The binder covers a surface made mostly of loops on a YbhB/YbcL family Raf kinase inhibitor-like protein from Atribacteria. Prolines, leucines and aromatic side chains lie there alongside positively charged residues. The binder is a 63-residue minibinder that meets this surface mainly with two helices. Every structure and binding outcome here is computed from models of the complex, not measured.

Target sequence: MTQMSPFQLQSSSFKNHGTMPIVNTVKGKSLSLPLTWKGSPENTKSFALICIDLNSPLKLITHWIIYNIPANYNELPEGIPVQSFLTDGICQGRNWKREPGYTGPNPPFGKHSYLFKLFALDILIEKDEKMTRKKLLQRMKNHILAETELIGSYPGNPQA

Starting binder: MKYEDLPALERFEVMVAFAKHYFDKSMADLAREAFENFREATPELSEAELDELRRRYERALGI

The two are predicted to dock like this:
């Protein structure tokens, strides 16, 4: 019963610690990134993902909350609709603007790192039209089977 | 040149610039929460200093 690589999250749009494409930022179209993962624990019931700005001094800048991704999923396409409830039971919580779904990077200055943290859970999370990062973290407590992360940066290389 | 390595008053100015960038007047509760995070992260400042910084912050944001 081998087969499970370590739980890994990737994007076809950038490598870990690489520059996020402009289309996925406010300067472009603010589309969510395409994501793929592999190696989830066998007893996973659902996935959740949170995106946060690691460099904001405000400590409040959550860019994306998506949860109840079905256990048989191993990817999300680019441009997930910005709404609280999607097909297949997938839900999205409120970003820092108190709006559902993904909102792209828009740092006022400096290069920022954005953490995409994917959780494999042994439960489904009760749907909540006003789900926040705090609520989701609390509801996931003691139910996280595995975690994996992907870090993107934006903007790219600073110009002289 | 990390934010956390700056002196407290410089960190304050950076935080104000970020808050002005992200928050409009309808988001005063979020802006106030951001200041509380700053207060908790800045134990080296006295309460009198933090009170003055709170007034400056709210004035800068129009809240």
């Amino acid at each position: 019963m081998t087969q499970m690589s370590p739980f890994q999250l990737q994007s076809s749009s950038f490598k870990n610690h690489g520059t996020m494409p402009i289309v996925n930022t406010v300067k472009g179209k603010s589309l969510s990134l395409p994501l793929t993962w592999k190696g989830s624990p066998e007893n996973t019931k659902s996935f959740a993902l949170i995106c946060i700005d690691l460099n904001s001094p405000l400590k409040l800048i959550t860019h994306w909350i998506i949860y109840n991704i079905p256990a048989n999923y191993n990817e999300l396409p680019e441009g997930i609709p910005v709404q609280s409830f999607l097909t297949d039971g997938i839900c999205q919580g409120r970003n820092w603007k108190r709006e559902p779904g993904y909102t792209g990077p828009n740092p006022p200055f400096g290069k920022h790192s954005y953490l995409f943290k994917l959780f494999a859970l042994d439960i489904l999370i009760e749907k909540d039209e006003k789900m926040t990062r705090k609520k989701l973290l609390q509801r996931m407590k003691n139910h996280i089977l595995a975690e994996t992360e992907l870090i993107g940066s934006y903007p790219g290389n600073p110009q002289a | 040149m990390k934010y956390e390595d700056l002196p407290a008053l410089e960190r304050f100015e950076v935080m104000v610039a970020f808050a002005k960038h992200y928050f409009d007047k309808s988001m005063a509760d979020l802006a106030r929460e951001a200041f509380e995070n700053f207060r908790e992260a800045t134990p080296e400042l006295s309460e009198a200093e933090l009170d003055e910084l709170r007034r400056r912050y709210e004035r800068a944001l129009g809240i």

At the outset, the binder's first helix lies against target Pro57, Leu58, Pro108 and Phe109, while its second runs past target Leu58, Lys59, Leu60 and Arg98. Each candidate is made from the best design so far, the incumbent, and compared with it.

## Candidate 1: M15F

The predicted outcome of M15F for engagement of the target is an improvement. In the first helix, binder Met15 touches target Leu58. Phenylalanine keeps that contact and also reaches target Pro57. A flat, rigid ring plausibly covers this nonpolar patch better than a flexible chain does. The change is carried forward.

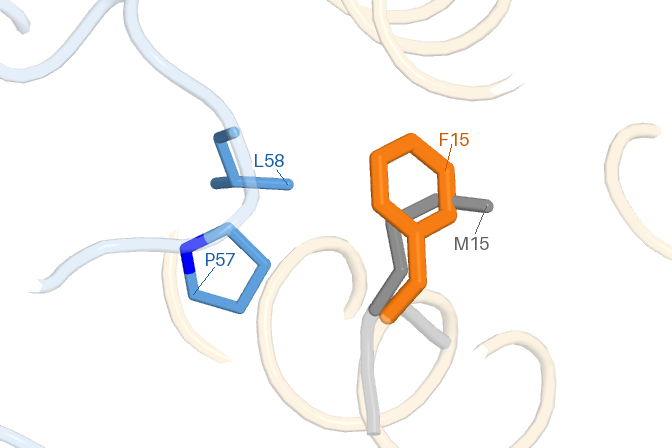
M15F beside target Pro57 and Leu58, with the old side chain gray, the new one orange and target residues blue. The close-ups each come from a single predicted structure, whose polar contacts are dashed; the text follows the consensus of the predictions, so the two can differ.

## Candidate 2: F15L

The modelled affinity conferred by F15L trails that of the incumbent. Leucine loses target Pro57 and only grazes Leu58. Elsewhere, binder His21 gains a hydrogen bond to target Asn106, while binder Asn37 loses one to the Leu58 backbone. Methionine and leucine are both hydrophobic, so phenylalanine's advantage probably lies in its size and shape. Phe15 stays.

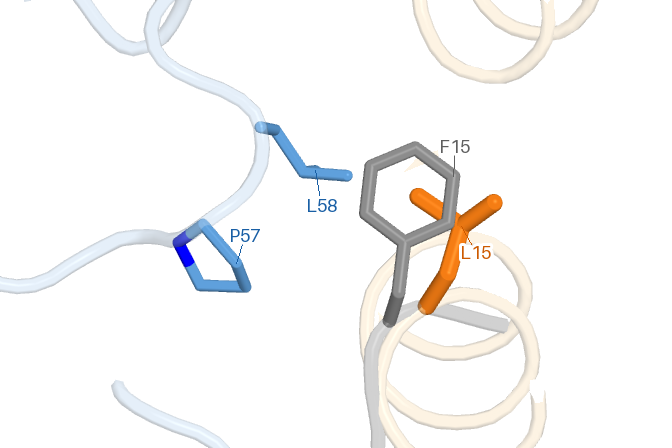
F15L with target Pro57 and Leu58.

## Candidate 3: L9R

In the computational screen, L9R is predicted to leave binding essentially unchanged. Neither leucine nor arginine at this first-helix position makes lasting contact with the target, which may explain why so different a side chain is tolerated. The incumbent keeps Leu9.

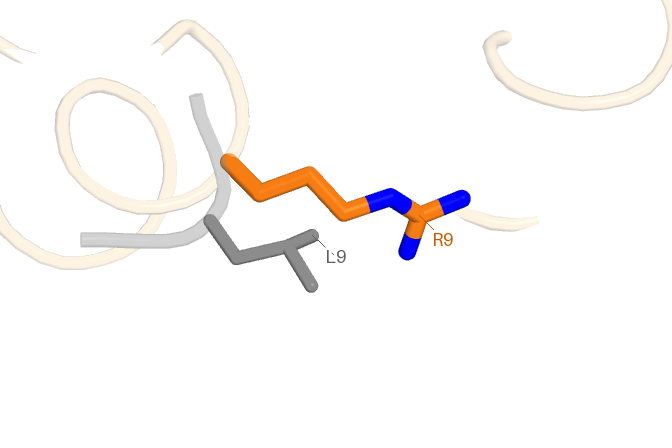
L9R, with no target residue near enough to be drawn.

## Candidate 4: Y3F and Y22D

For the variant with Y3F and Y22D, predicted affinity falls sharply. The binder can no longer be placed reliably on the target. In the incumbent, Tyr3 of the N-terminal loop touches target Pro57, and Tyr22 of the first helix nestles among target Leu58, Ile61, Trp96 and Pro108. Removing a hydroxyl at position 3 seems milder than putting a small, charged aspartate among nonpolar groups, but this pair cannot separate the two effects. Both changes are dropped.

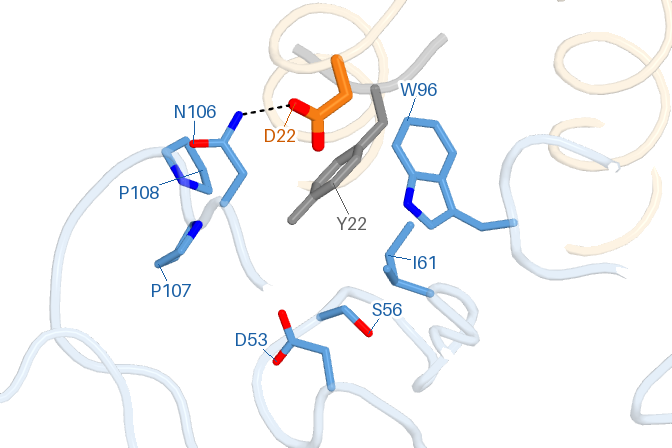
Y22D with target Asp53, Ser56, Ile61, Trp96, Asn106, Pro107 and Pro108.

## Candidate 5: F18V and D29K

When you put F18V and D29K into the binder, expected affinity falls. In the first helix, Val18 still touches target Pro57, Leu58, Pro108 and Phe109, but does not reach His112 as phenylalanine does. In the second, Lys29 replaces a salt bridge to target Arg98 with a glancing contact between like charges. Binder Ser26 also loses a backbone hydrogen bond to Arg98, although Met27 gains contact with target Trp96. Either change could account for the loss, and neither is kept.

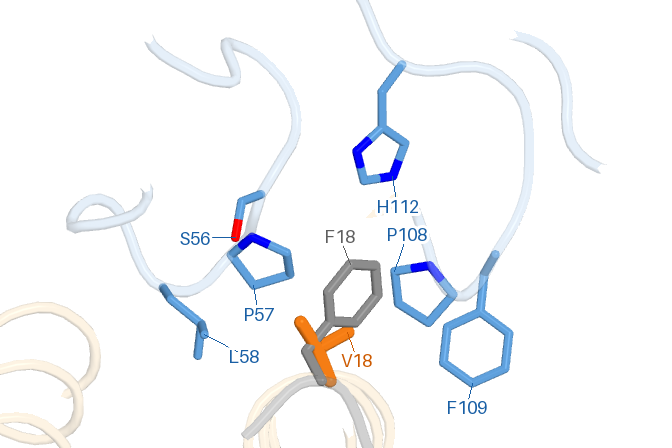
F18V with target Ser56, Pro57, Leu58, Pro108, Phe109 and His112.

## Candidate 6: K2D

Carrying K2D, the modelled complex appears more stable than the incumbent. Neither residue at this N-terminal loop position holds a contact with the target, yet the interface rearranges. Binder Tyr3 gains target Leu58, Phe15 and Phe18 both trade Leu58 for Leu60, and Phe18 leaves Pro108. An acidic residue may suit a surface bearing lysines and arginine, but no direct contact explains the gain. Asp2 joins Phe15 in the new incumbent.

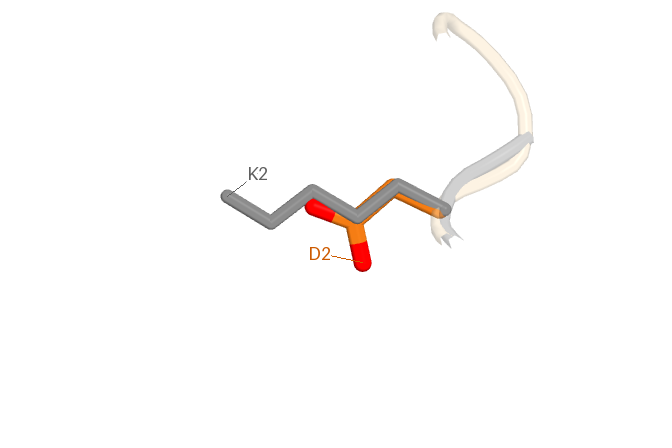
K2D, with the old binder laid onto the new pose and no target residue near enough to be drawn.

## Candidate 7: Y3N

The computed outcome of Y3N for engagement of the target is a large loss. Binder Tyr3 rests against target Pro57 and Leu58, whereas the shorter, polar asparagine holds neither. Binder Phe18 also loses target Leu60. The ring apparently lets the N-terminal loop cover a hydrophobic patch, and may help position the rest of the binder. Tyr3 stays.

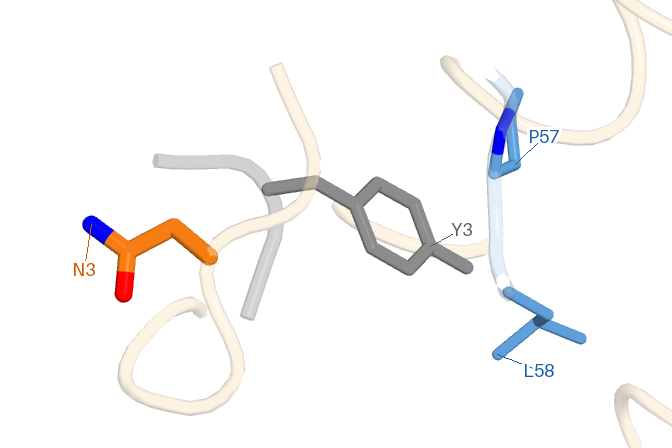
Y3N with target Pro57 and Leu58.

## Candidate 8: D29F

The predicted affinity conferred by D29F roughly equals that of the incumbent. In the current pose, binder Asp29 only brushes target Arg98, and phenylalanine finds no lasting partner. The salt bridge seen in the starting design has already gone, so there seems little to lose here. The change is not adopted.

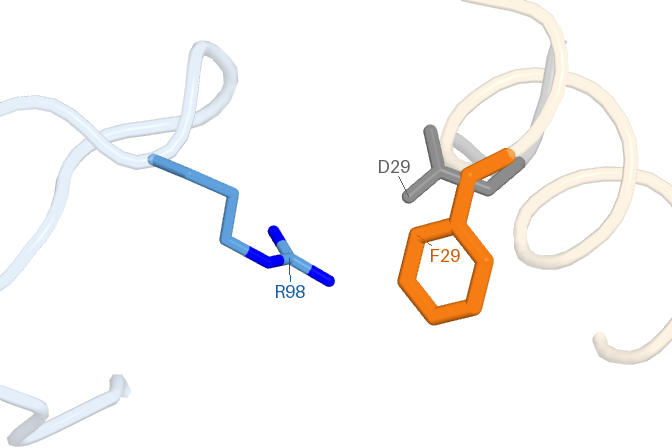
D29F with target Arg98.

## Candidate 9: F38K

F38K is predicted to weaken binding greatly. Binder Phe38, in the second helix, only skims target Leu58, and lysine makes no persistent contact. The larger differences lie elsewhere: binder Tyr3 trades target Leu58 for Phe109, while Phe15 and Phe18 move from Leu60 back to Leu58. One inference is that Phe38 supports the binder's own hydrophobic packing, a role for which a charged chain is poorly suited. Phe38 is retained.

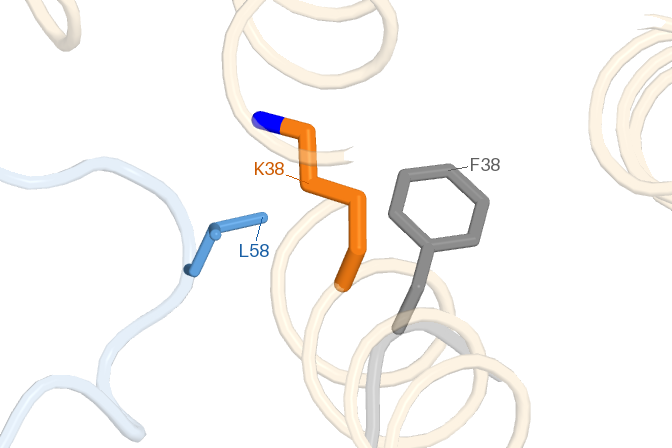
F38K with target Leu58.

## Candidate 10: F18Y and E33D

For the variant with F18Y and E33D, computed affinity rises. Binder Phe18 touches target Pro57, Leu60 and Ile61. Tyrosine keeps Pro57, exchanges the others for Ser56, Pro108, Phe109 and His112, and forms a hydrogen bond to His112. Its ring suits the nonpolar residues, and its hydroxyl offers the histidine a polar partner. In the second helix, Asp33 preserves the salt bridge that Glu33 makes with target Arg98. The contacts change more at position 18, but neither change is tested alone, so the gain belongs to the pair. Both enter the incumbent.

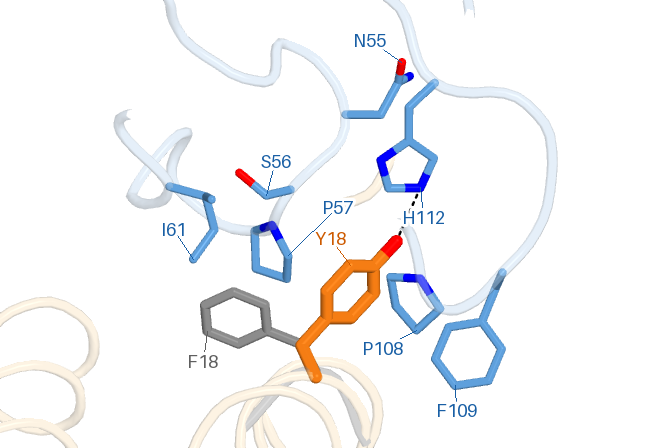
F18Y with target Asn55, Ser56, Pro57, Ile61, Pro108, Phe109 and His112.

## Candidate 11: Y22N

When you put Y22N into the binder, predicted affinity drops steeply. Binder Tyr22 lies against target Ile61, Trp96 and Pro108 and forms a hydrogen bond to the backbone of Asn106. With asparagine, the model finds no dependable binding arrangement. Asparagine can form hydrogen bonds, but presumably lacks the reach and broad nonpolar face needed here. This single change shows that replacing Tyr22 can be enough to unsettle the modelled complex. It is discarded.

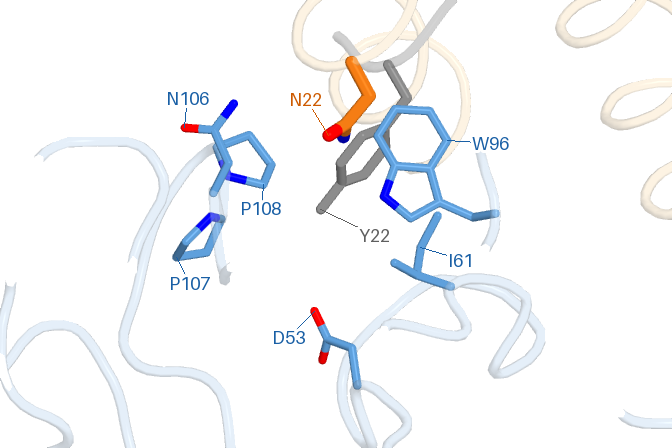
Y22N with target Asp53, Ile61, Trp96, Asn106, Pro107 and Pro108.

## Candidate 12: Y22I and L30V

Carrying Y22I and L30V, the modelled complex appears far less stable than the incumbent. The binder's placement is again too uncertain to assign new contacts. Isoleucine is hydrophobic but has neither the ring of Tyr22 nor its hydroxyl. Valine shortens binder Leu30, which lies along target Lys97 and Arg98 from the second helix. The result fits a need for tyrosine at position 22, although L30V may contribute. Neither change is kept.

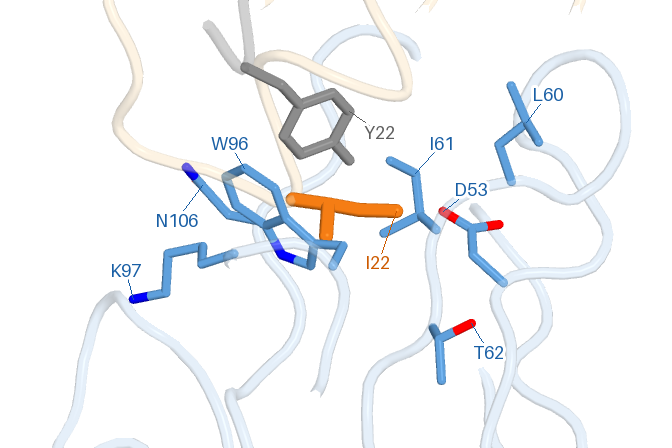
Y22I, with the variant laid onto the earlier design's pose, beside target Asp53, Leu60, Ile61, Thr62, Trp96, Lys97 and Asn106.

## Candidate 13: N37Y

The predicted outcome of N37Y for engagement of the target is no appreciable change. Binder Asn37, in the second helix, touches target Leu60, and tyrosine does the same. The larger ring fits but finds no additional partner, suggesting that extra bulk earns little here. Asn37 remains.

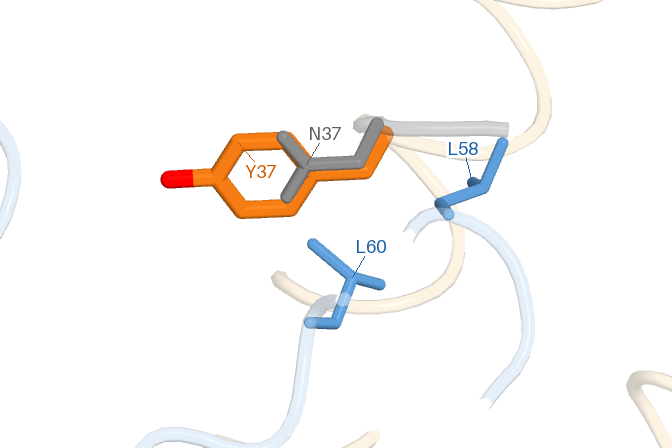
N37Y with target Leu58 and Leu60.

## Candidate 14: L30Y

The expected affinity conferred by L30Y falls short of the incumbent's. Like leucine, tyrosine lies against target Lys97 and Arg98, and it adds a hydrogen bond to the Lys97 backbone. Binder Asp29 also regains its salt bridge to Arg98. These contacts do not explain the loss, and they show that added polar interactions need not improve a prediction. Leu30 stays.

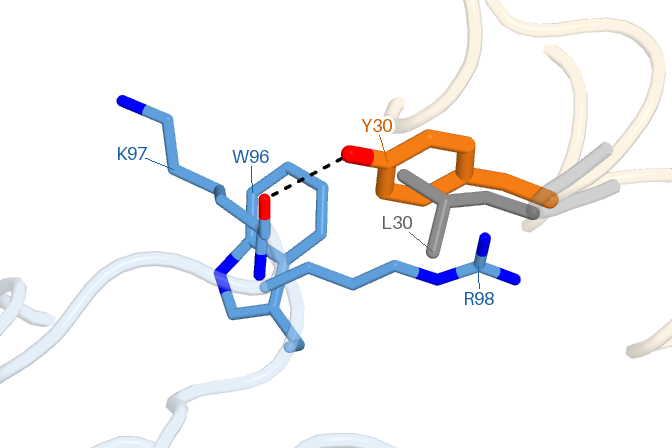
L30Y with target Trp96, Lys97 and Arg98.

## Candidate 15: A17K

In the screen, A17K is predicted to leave binding about where it is. Alanine and lysine at this first-helix position both touch target Phe109. Lysine can probably offer its hydrocarbon stem to the ring while leaving its charge in solvent. The incumbent keeps Ala17.

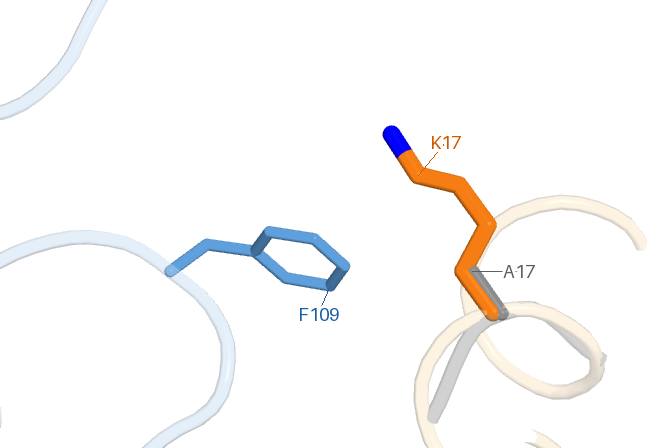
A17K with target Phe109.

## Candidate 16: Y18K

For the Y18K variant, modelled affinity falls a long way. Lysine loses target Ser56 but keeps Pro57, Pro108, Phe109 and His112, including a hydrogen bond to the histidine. Elsewhere, binder Tyr3 loses target Leu58, Phe15 loses Leu60, and Tyr22 loses its hydrogen bond to Asn106, while Met27 gains Trp96. Bonding to His112 is evidently not sufficient. A rigid, uncharged ring probably fills the site better and steadies the neighboring contacts. Tyr18 stays.

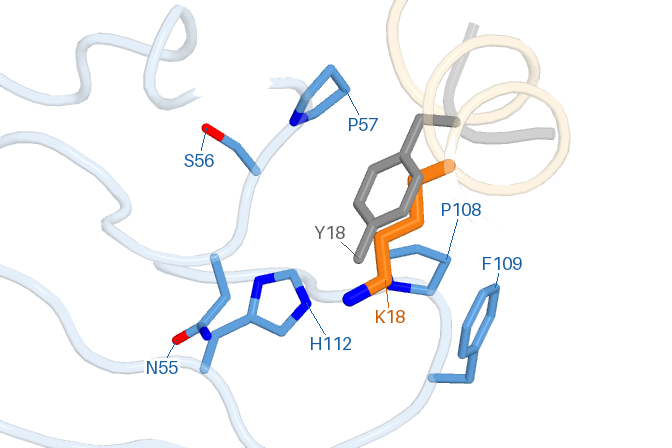
Y18K with target Asn55, Ser56, Pro57, Pro108, Phe109 and His112.

## Candidate 17: E4Y and F38V

When you put E4Y and F38V into the binder, computed affinity falls sharply. In the N-terminal loop, Glu4 forms a salt bridge with target Lys59. Tyrosine gives this up, instead touching Leu58 and forming a hydrogen bond to its backbone. Val38 grazes Leu58 much as phenylalanine does, and binder Tyr18 loses target Ser56. The lost charge pair, poorer internal packing around the smaller valine, or both could be responsible. Both changes are dropped.

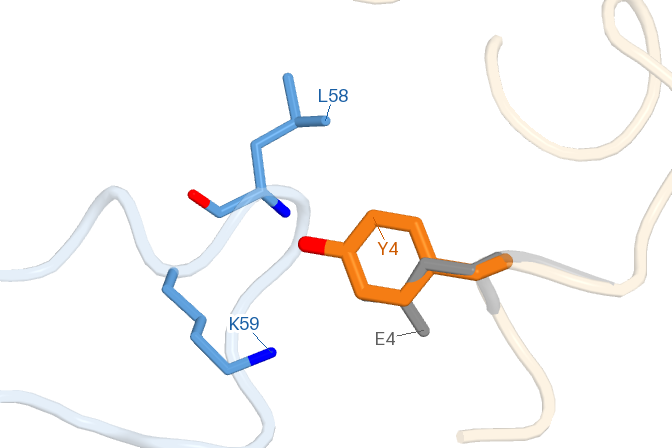
E4Y with target Leu58 and Lys59.

## Candidate 18: Y18E

Carrying Y18E, the predicted complex appears much less stable than the incumbent. Glutamate touches target Pro57, Leu58, Pro108 and Phe109 but loses Ser56 and His112. Binder Tyr22 gains target Leu58, and Phe23 gains Leu58 and Leu60. As with lysine, however, Tyr3 loses Leu58, Phe15 loses Leu60, and Tyr22 loses its bond to Asn106. Opposite charges fare similarly, which suggests that the site prefers a neutral ring to either. Tyr18 is retained.

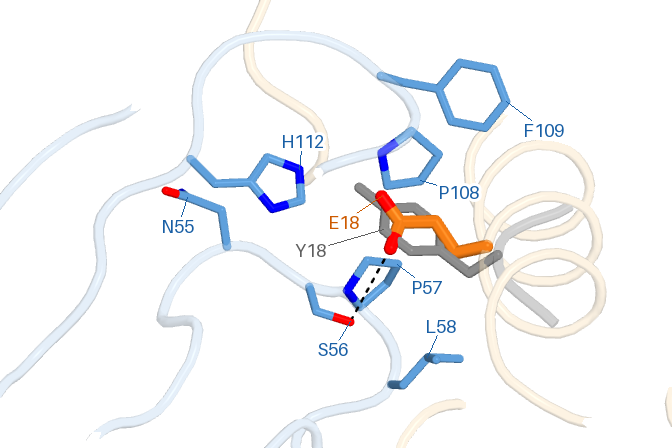
Y18E with target Asn55, Ser56, Pro57, Leu58, Pro108, Phe109 and His112.

## Candidate 19: F38I

The predicted outcome of F38I for engagement of the target is a large loss. Both side chains make only marginal contact with target Leu58, so the interface contacts do not explain it. Isoleucine preserves hydrophobicity, yet fares poorly, like lysine and the pair containing valine. The size and shape of Phe38 may therefore matter to the binder's own structure. The change is not kept.

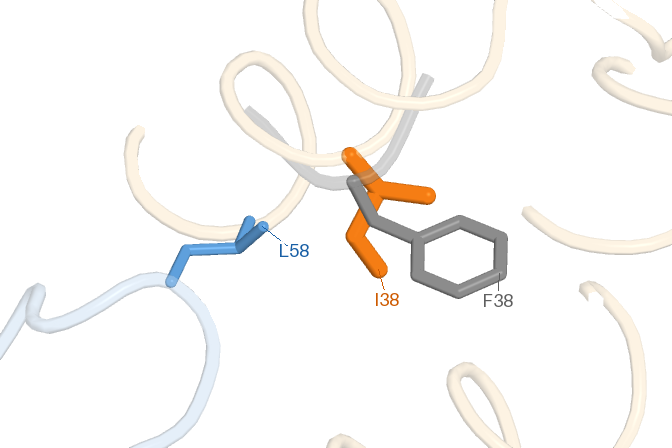
F38I with target Leu58.

## What the target favors

The best design overall is candidate 10, which carries K2D, M15F, F18Y and E33D. It is predicted to bind far better than the starting design, and its interface is modelled with confidence.

Final binder: MDYEDLPALERFEVFVAYAKHYFDKSMADLARDAFENFREATPELSEAELDELRRRYERALGI

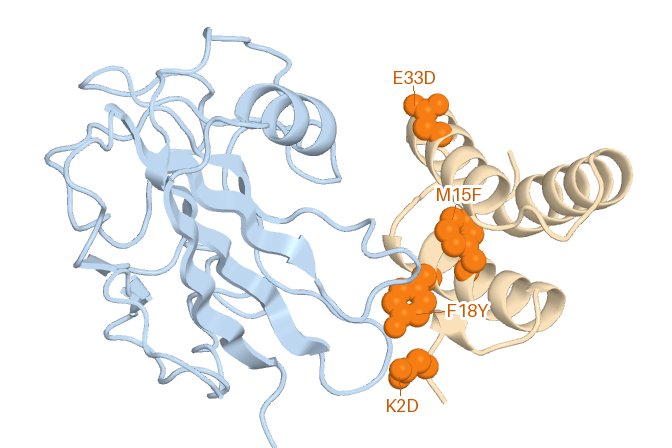
The whole final complex, with the target pale blue, the binder pale orange and side chains that differ from the start as orange spheres.

The predictions favor aromatic side chains over the target's nonpolar loops. Binder Tyr3 covers target Pro57 and Leu58, and Phe15 covers Pro57 and Leu60. Two tyrosines combine nonpolar contact with hydrogen bonding: binder Tyr18 lies among target Pro57, Pro108 and Phe109 and bonds to His112, while Tyr22 lies among Ile61, Trp96 and Pro108 and bonds to the Asn106 backbone.

Around these rings, the favored design pairs binder Glu4 with target Lys59 and binder Asp33 with target Arg98, though neither salt bridge is tested in isolation. The predictions also prefer leucine to tyrosine at binder position 30, aspartate to lysine at position 2, and phenylalanine at position 38, although the last two positions have little or no contact with the target. Binder positions 9, 17, 29 and 37 each tolerate a very different side chain on its own, without predicted gain.

The predictions weigh against shrinking the aromatic residues at binder positions 3, 15, 22 and 38, and against placing either charge at position 18. Retaining or adding a hydrogen bond does not, in these models, make up for a side chain that otherwise suits its site less well.